Side-chain edits in a minibinder against a sigma-70 family RNA polymerase sigma factor

The binder covered a helical surface of a sigma-70 family RNA polymerase sigma factor from Eubacteriales, where exposed leucines and a tryptophan lay among charged side chains. The starting design, an 80-residue minibinder, met this surface with its second and third helices. All structures and binding effects were computed, not measured.

Target sequence: MRKEILEEYIDACELVKETEEDIKYLKKKKRVLETGEGPGNKYSNADNYMKATGREDVLEKDWQLHLEEKLLEERKKNAERVKLQAEEFLNTVPARMQRIIRFKVFQRLTWEAVAVKMGRGATGESVKKEYFRFLNEN

Starting binder: NIEEAVEDLVRKVESGEGDPEDLEKEIRKLVKRLIRRLFNGDLNPEEKEEIDNNLQRLAQLLIILFRRMRRRRRRRRRRQ

Structure prediction before any mutation:
């Protein structure tokens, strides 16, 4: 359960980000339906149909938003749970590698930024190689 | 009957019975039926609340299904 937990945490964070983007998209689509300006106005008998169709589609988007917001809460909680498991793993890791992993995985720094944090002539390339060598040995 | 369909889906999702993708499709179909009824129906407040409650239940079932789909992927990776 060692190195997989780091990948699991990265995936959990990406899923949170994707869910946030889905919510943003749904809010945009809902606004378009509420204004009636989207390319979806495909019928000529006009105001009554658009009002009826637009409102049902708005209700569906509202339900989808409710679902996505609940998913976001769950996915954030899952990311927090996985982070705690990753921290338990890190407690078994030598101090230098623990710092590298925390900068890269928890703070999401670029390898070059991690190297700046580590100092002592480290480069993004050297820190990246060190990280993957450690994961392959464990 | 809609209530029977919701209860059947609850049972299947909670027991792990059936294909998750098929269950997702059934849940989404039922959601569309409930929304159409809410929009087109001449409903009293109790009927609206019942539909709203069932819509919340169906949303929760999808959350459970999506959680389970992630577990199935993890088990497959470990066996390979």
């Amino acid at each position: 359960m060692r190195k997989e937990i780091l990948e699991e945490y990265i995936d959990a964070c990406e899923l949170v980000k994707e869910t946030e983007e889905d919510i943003k998209y749904l809010k945009k689509k809902k606004r378009v339906l509420e204004t009636g300006e989207g390319p979806g106005n495909k019928y000529s008998n006009a105001d009554n149909y658009m009002k009826a169709t637009g409102r049902e589609d708005v209700l569906e988007k509202d339900w989808q938003l409710h679902l996505e917001e609940k998913l976001l809460e769950e996915r954030k909680k899952n990311a927090e749970r996985v982070k705690l498991q990753a921290e338990e793993f890190l407690n078994t890791v030598p101090a230098r590698m623990q710092r590298i992993i925390r900068f890269k995985v928890f703070q999401r720094l670029t390898w070059e930024a991690v190297a700046v944090k580590m100092g002592r002539g480290a480069t993004g390339e050297s820190v990246k190689k060190e990280y993957f060598r450690f994961l392959n040995e464990n | 009957n809609i209530e029977e369909a919701v209860e059947d889906l609850v049972r299947k999702v909670e027991s792990g019975e059936g294909d998750p993708e098929d269950l997702e499709k059934e849940i989404r179909k039922l959601v569309k039926r409930l929304i159409r009824r809410l929009f087109n129906g001449d409903l009293n407040p109790e009927e609206k609340e019942e539909i709203d409650n069932n819509l919340q239940r169906l949303a929760q079932l999808l959350i459970i299904l999506f959680r389970r789909m992630r577990r199935r992927r993890r088990r497959r990776r470990r066996r390979q």

Each mutant was made from the best design so far, called the template, and compared with it.

The first mutant carried I63W. Binder Ile63 had packed against target Leu67, Lys70 and Leu71. Carrying I63W, the binder was severely impaired in predicted binding. No reliable complex was obtained, possibly because the indole was too bulky for this site.

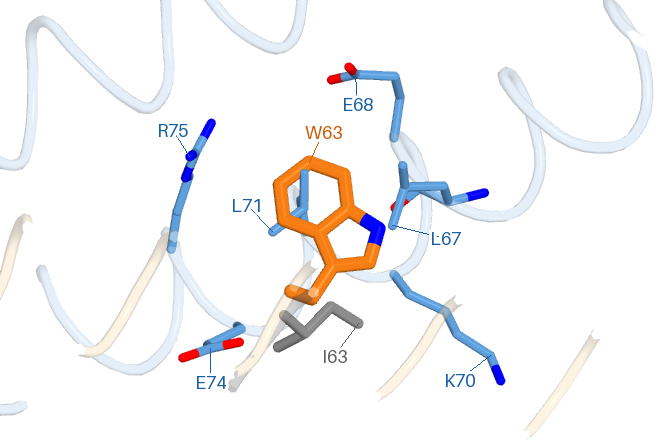
I63W laid onto the template's pose near target Leu67, Lys70 and Leu71, with the old side chain gray, the new one orange and target residues blue. In every panel, a dashed line is a polar contact in that particular model; the text counts only contacts that most of the models share.

I63V shortened the same isoleucine. Its predicted effect on binding was detrimental. The pose shifted, and valine lay against target Lys70 and Glu74 instead of the leucines. Salt bridges formed elsewhere, but binder Leu55 and Ala59 lost contacts with target Trp63, which may have outweighed that gain.

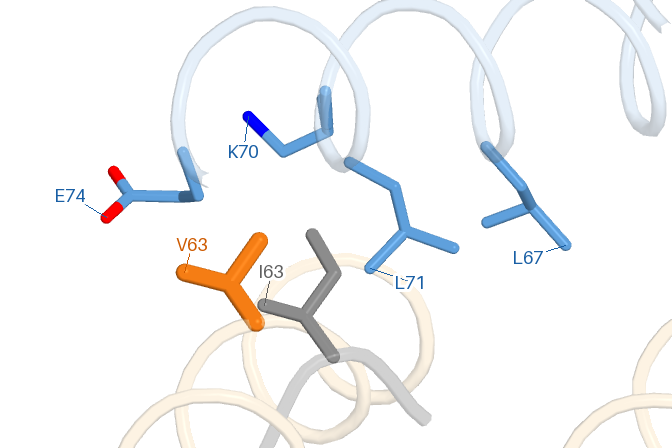
I63V with target Leu67, Lys70, Leu71 and Glu74.

F66I replaced binder Phe66, which had rested on target Leu71. Against the target, F66I made for a much worse predicted binder. The model gave no dependable pose. A side chain branched close to the backbone may have fitted poorly here.

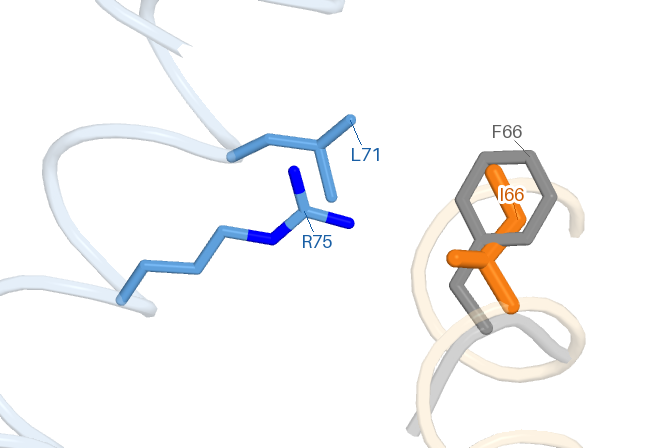
F66I laid onto the template's pose beside target Leu71 and Arg75.

Binder Arg36, which formed a salt bridge with target Glu56, was changed by R36M. As modeled, this edit appeared to impair binding greatly. The binder could not be placed with confidence, perhaps because methionine offered no charge to pair with the glutamate.

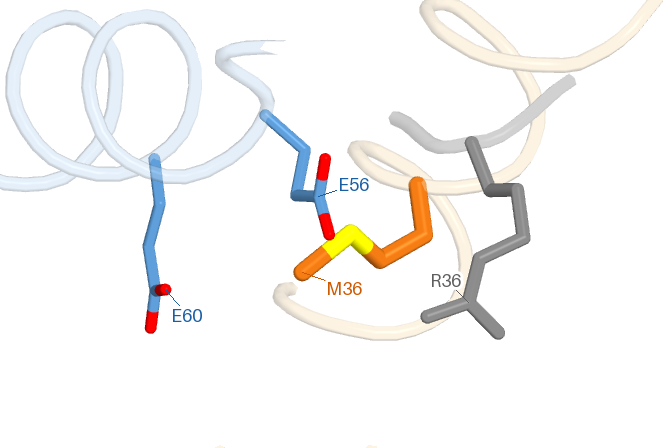
R36M with target Glu56 and Glu60.

A59T and R70Y were introduced together. Binder Ala59 had packed on target Trp63, while binder Arg70 only grazed target Leu15 and Asn78. With both swapped in, the design ended up a stronger predicted binder and became the template. Thr59 hydrogen-bonded to target Trp63 and packed on Leu67, and Tyr70 settled against target Leu15. The pose shifted, costing binder Leu55 its contacts with Trp63. The added hydrogen bond or the closer hydrophobic packing could have helped, but the edits were not separated.

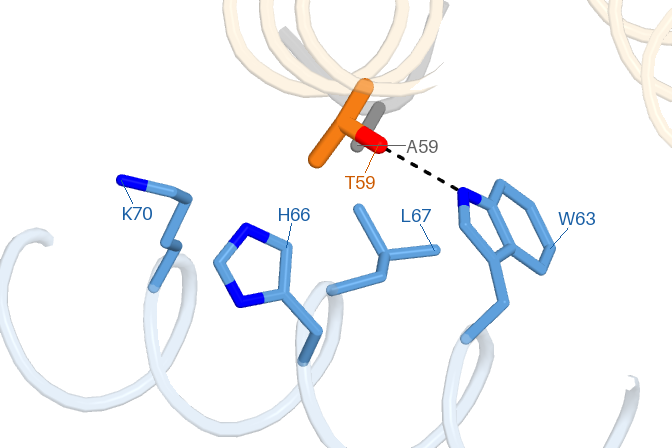
A59T with target Trp63, His66, Leu67 and Lys70.

Q56E altered binder Gln56, which had no steady contact with the target. Relative to the template, Q56E strengthened the predicted association, and it was carried forward. The new glutamate formed a hydrogen bond with target His66. A carboxylate is a good acceptor and probably also suited the positive charge of nearby target Lys70.

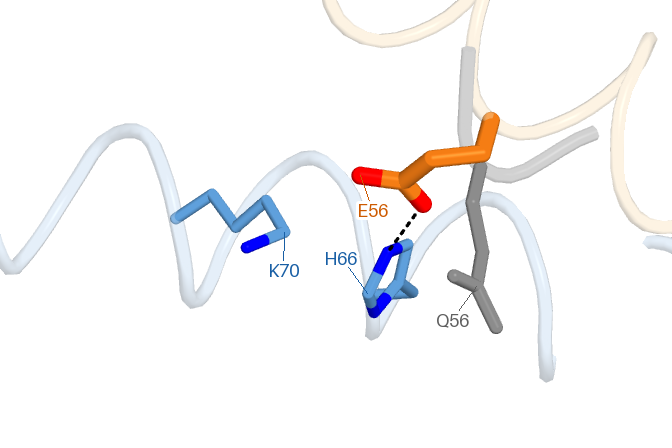
Q56E with target His66 and Lys70.

The next mutant combined V31L and R74H. Binder Val31 had packed on target Trp63, and binder Arg74 on target Glu8. Carrying both, the binder was greatly impaired in predicted binding. No trustworthy pose emerged. Leucine may have crowded the tryptophan, or histidine may have suited the acidic patch poorly; neither was tested alone.

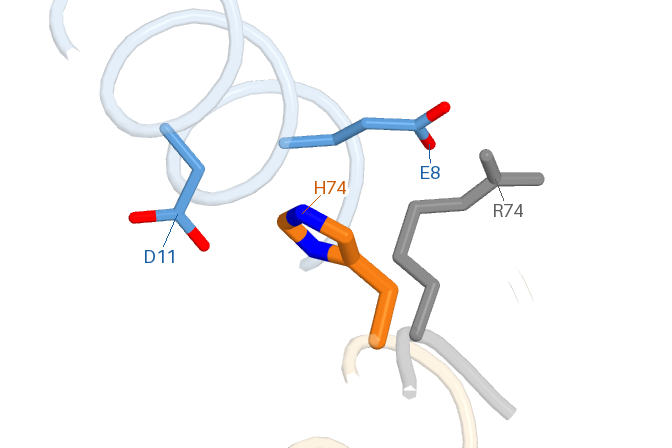
R74H with target Glu8 and Asp11.

R74Q was then paired with R77H. Binder Arg74 had lain against target Glu8, and binder Arg77 had formed a salt bridge with target Asp11. The predicted effect on binding was about neutral, and the template was retained. Both new residues only brushed Asp11. These arginines thus seemed dispensable, which cast some suspicion on V31L in the preceding mutant, although histidine and glutamine need not behave alike.

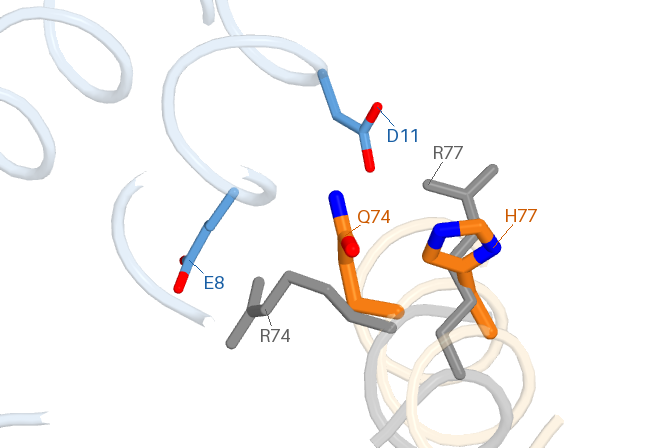
R74Q and R77H with target Glu8 and Asp11.

I63N changed binder Ile63, which in this template contacted target Lys70 and Leu71. It made for a far worse predicted binder. No convincing complex was found. A polar amide was probably a poor partner for leucine and the aliphatic stem of lysine.

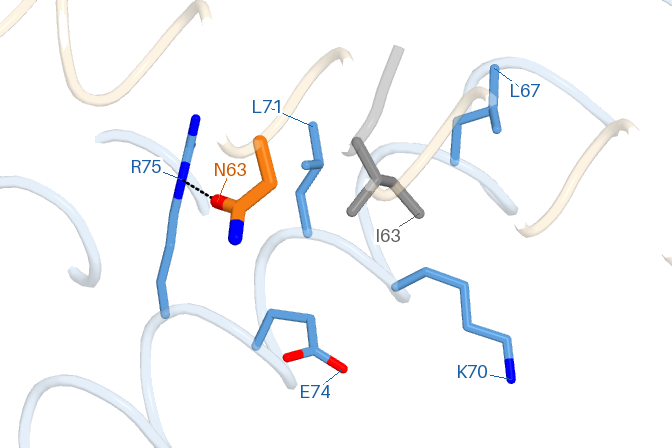
I63N with target Leu67, Lys70 and Leu71.

K32H and R36Y replaced binder Lys32, which packed on target Glu60, and binder Arg36, which packed and paired with target Glu56. In the model, the combination appeared to impair binding. His32 made only glancing contact with both glutamates, and Tyr36 with Glu56. Together with R36M, this suggested that the acidic patch favored long, positively charged side chains.

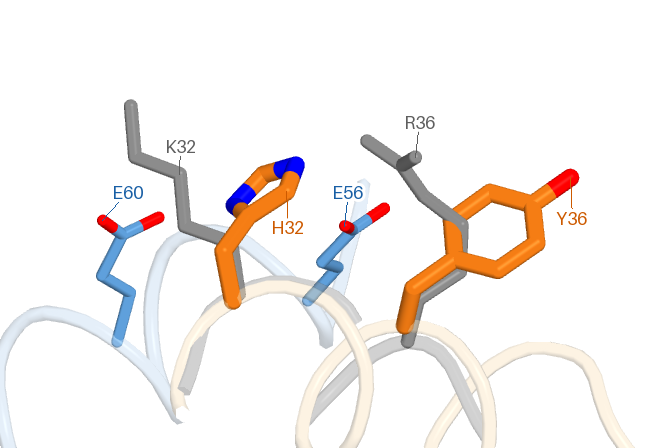
K32H and R36Y with target Glu56 and Glu60.

F39V and L62S were made together. Binder Phe39 had covered target Arg55, Glu56 and Leu59, and binder Leu62 had touched target Trp63 and Leu67. With these swapped in, the design ended up a stronger predicted binder and became the template. Val39 kept contact with Arg55 and Glu56, and Ser62 with Leu67. Binder Ile27 and Arg28 now reached target Trp63, and binder Ile35 reached target Glu56. Removing bulk may have let the second helix sit closer, though neither edit could be credited alone.

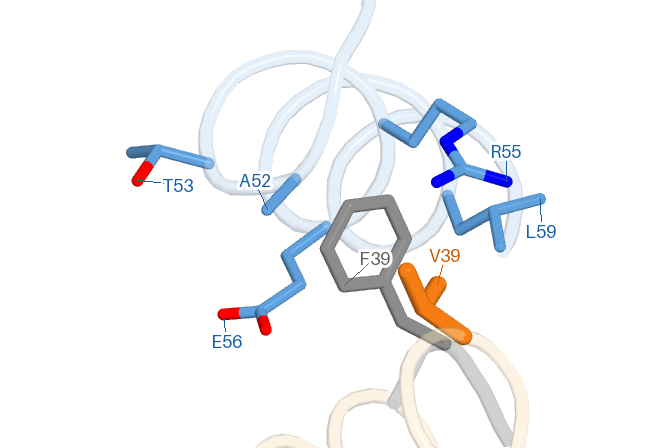
F39V with target Arg55, Glu56 and Leu59.

I63V was next combined with R67M. Binder Ile63 had packed on target Lys70 and Leu71, and binder Arg67 had formed a salt bridge with target Glu74. Relative to the template, the pair did not appreciably alter the predicted association and was not kept. Val63 retained Leu71, and Met67 lay against Glu74 without charge pairing. Valine's earlier cost may have depended on the template, or been offset here by methionine.

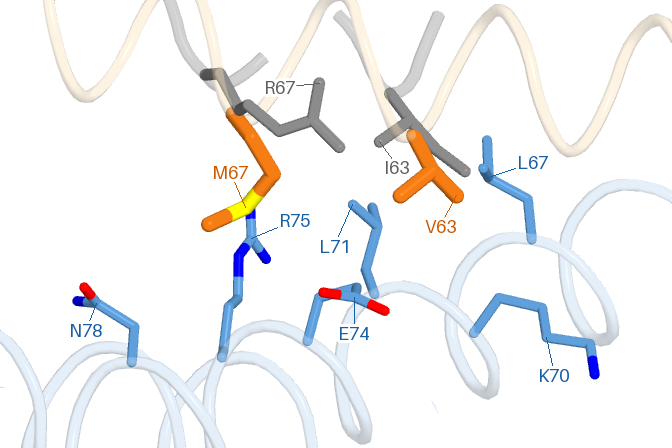
I63V and R67M with target Lys70, Leu71 and Glu74.

S62D replaced binder Ser62, which rested on target Leu67. Carrying S62D, the binder was essentially unchanged in predicted binding, so serine stayed. Aspartate touched the same leucine, suggesting that the position had room for a short side chain, even a charged one.

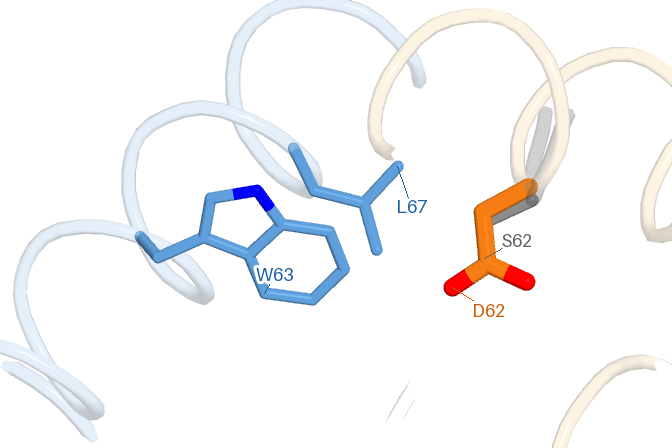
S62D with target Trp63 and Leu67.

N40W was combined with S62F. Binder Asn40 had hydrogen-bonded to target Glu56, and binder Ser62 had contacted target Leu67. The predicted effect on binding was detrimental. Trp40 kept the hydrogen bond and packed on target Tyr49, Ala52 and Glu56, while Phe62 touched target Trp63 and Leu67. However, binder Arg28 lost its packing on Trp63, and binder Arg36 its packing on target Glu56. One or both rings may have held the second helix away.

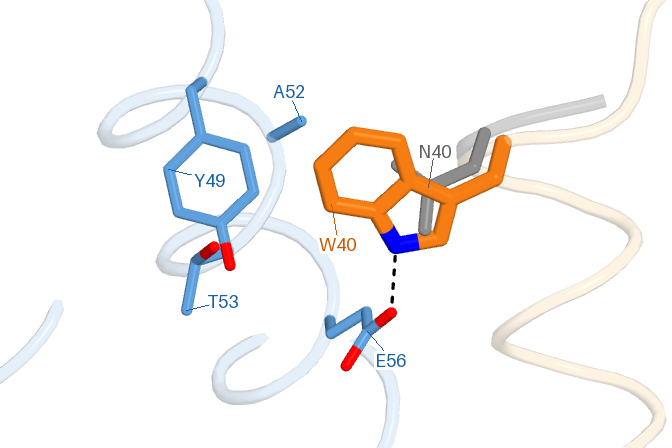
N40W with target Tyr49, Ala52 and Glu56.

N40Y and Q60D changed binder Asn40, with its hydrogen bond to target Glu56, and binder Gln60, which only skimmed target Lys70. Together they made for a virtually unchanged predicted binder and were not adopted. Tyr40 preserved the hydrogen bond and packed on target Ala52, while binder Asp60 and Glu56 both formed salt bridges with target Lys70. The contacts did not explain the lack of gain.

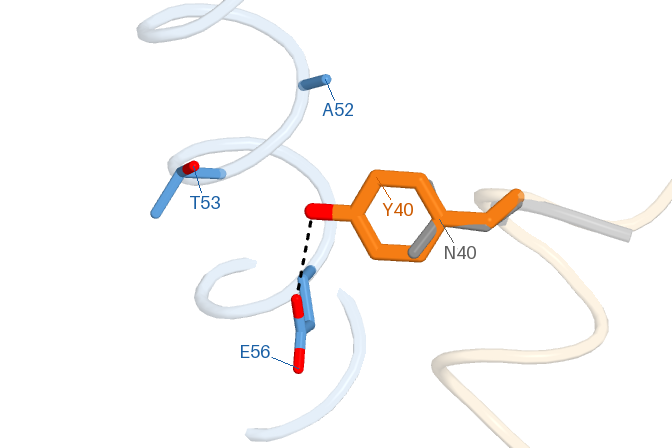
N40Y with target Ala52, Thr53 and Glu56.

F66Q was paired with R68K. Binder Phe66 had packed on target Leu71, whereas binder Arg68 had no lasting target contact. As modeled, the edits appeared to leave binding about the same, and the template stood. Gln66 still packed on Leu71, and Lys68 remained unengaged. Given the F66I result, shape or reach may have mattered more at position 66 than aromatic character.

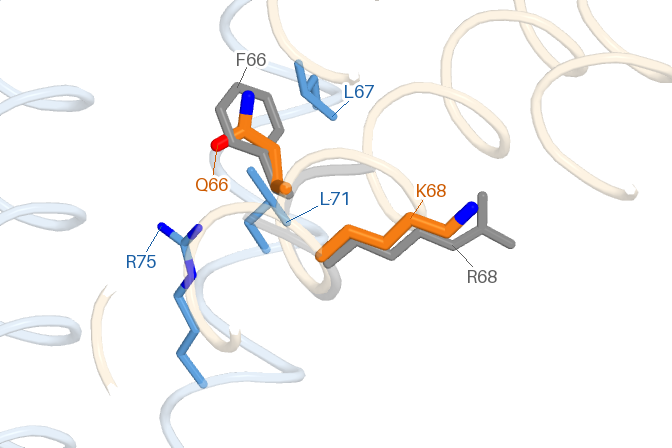
F66Q and R68K with target Leu67, Leu71 and Arg75.

The best design overall carried F39V, Q56E, A59T, L62S and R70Y. It was predicted to bind far better than the starting design, with a confidently modeled interface.

Final binder: NIEEAVEDLVRKVESGEGDPEDLEKEIRKLVKRLIRRLVNGDLNPEEKEEIDNNLERLTQLSIILFRRMYRRRRRRRRRQ

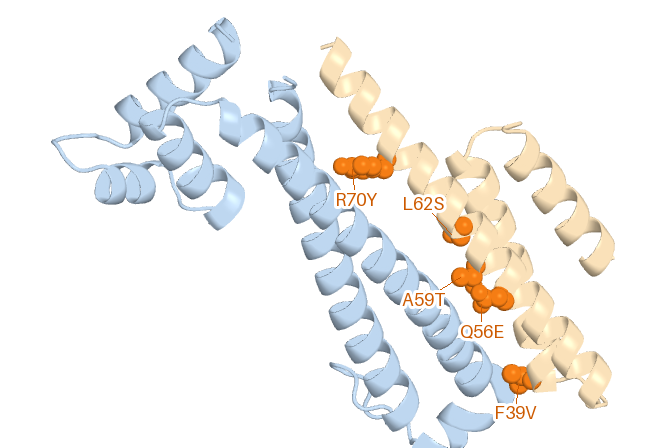
The final complex, with the target pale blue, the binder pale orange and side chains that differ from the start shown as orange spheres.

Taken together, the predictions favored a close fit around target Trp63, Leu67 and Leu71. Binder Ile27, Arg28, Val31, Leu55 and Thr59 surrounded the tryptophan, with Leu55 regaining its backbone hydrogen bond and Thr59 supplying another. Position 63 was best served by a medium-sized aliphatic side chain, with isoleucine the safest, while position 66 accepted phenylalanine or glutamine against Leu71. Binder Ile35 covered target Leu59, and binder Tyr70 covered target Leu15. Smaller residues at positions 39 and 62 were favored as a pair.

Around this core, the predictions favored Lys32 and Arg36 facing target Glu60 and Glu56, and a glutamate at binder position 56 facing target His66. The salt bridges of binder Arg67 and Arg77 appeared replaceable, and added ones to target Lys70 brought no net gain. The models argued against tryptophan or asparagine at binder position 63, isoleucine at 66, loss of the arginine at 36, and the combinations V31L with R74H and N40W with S62F.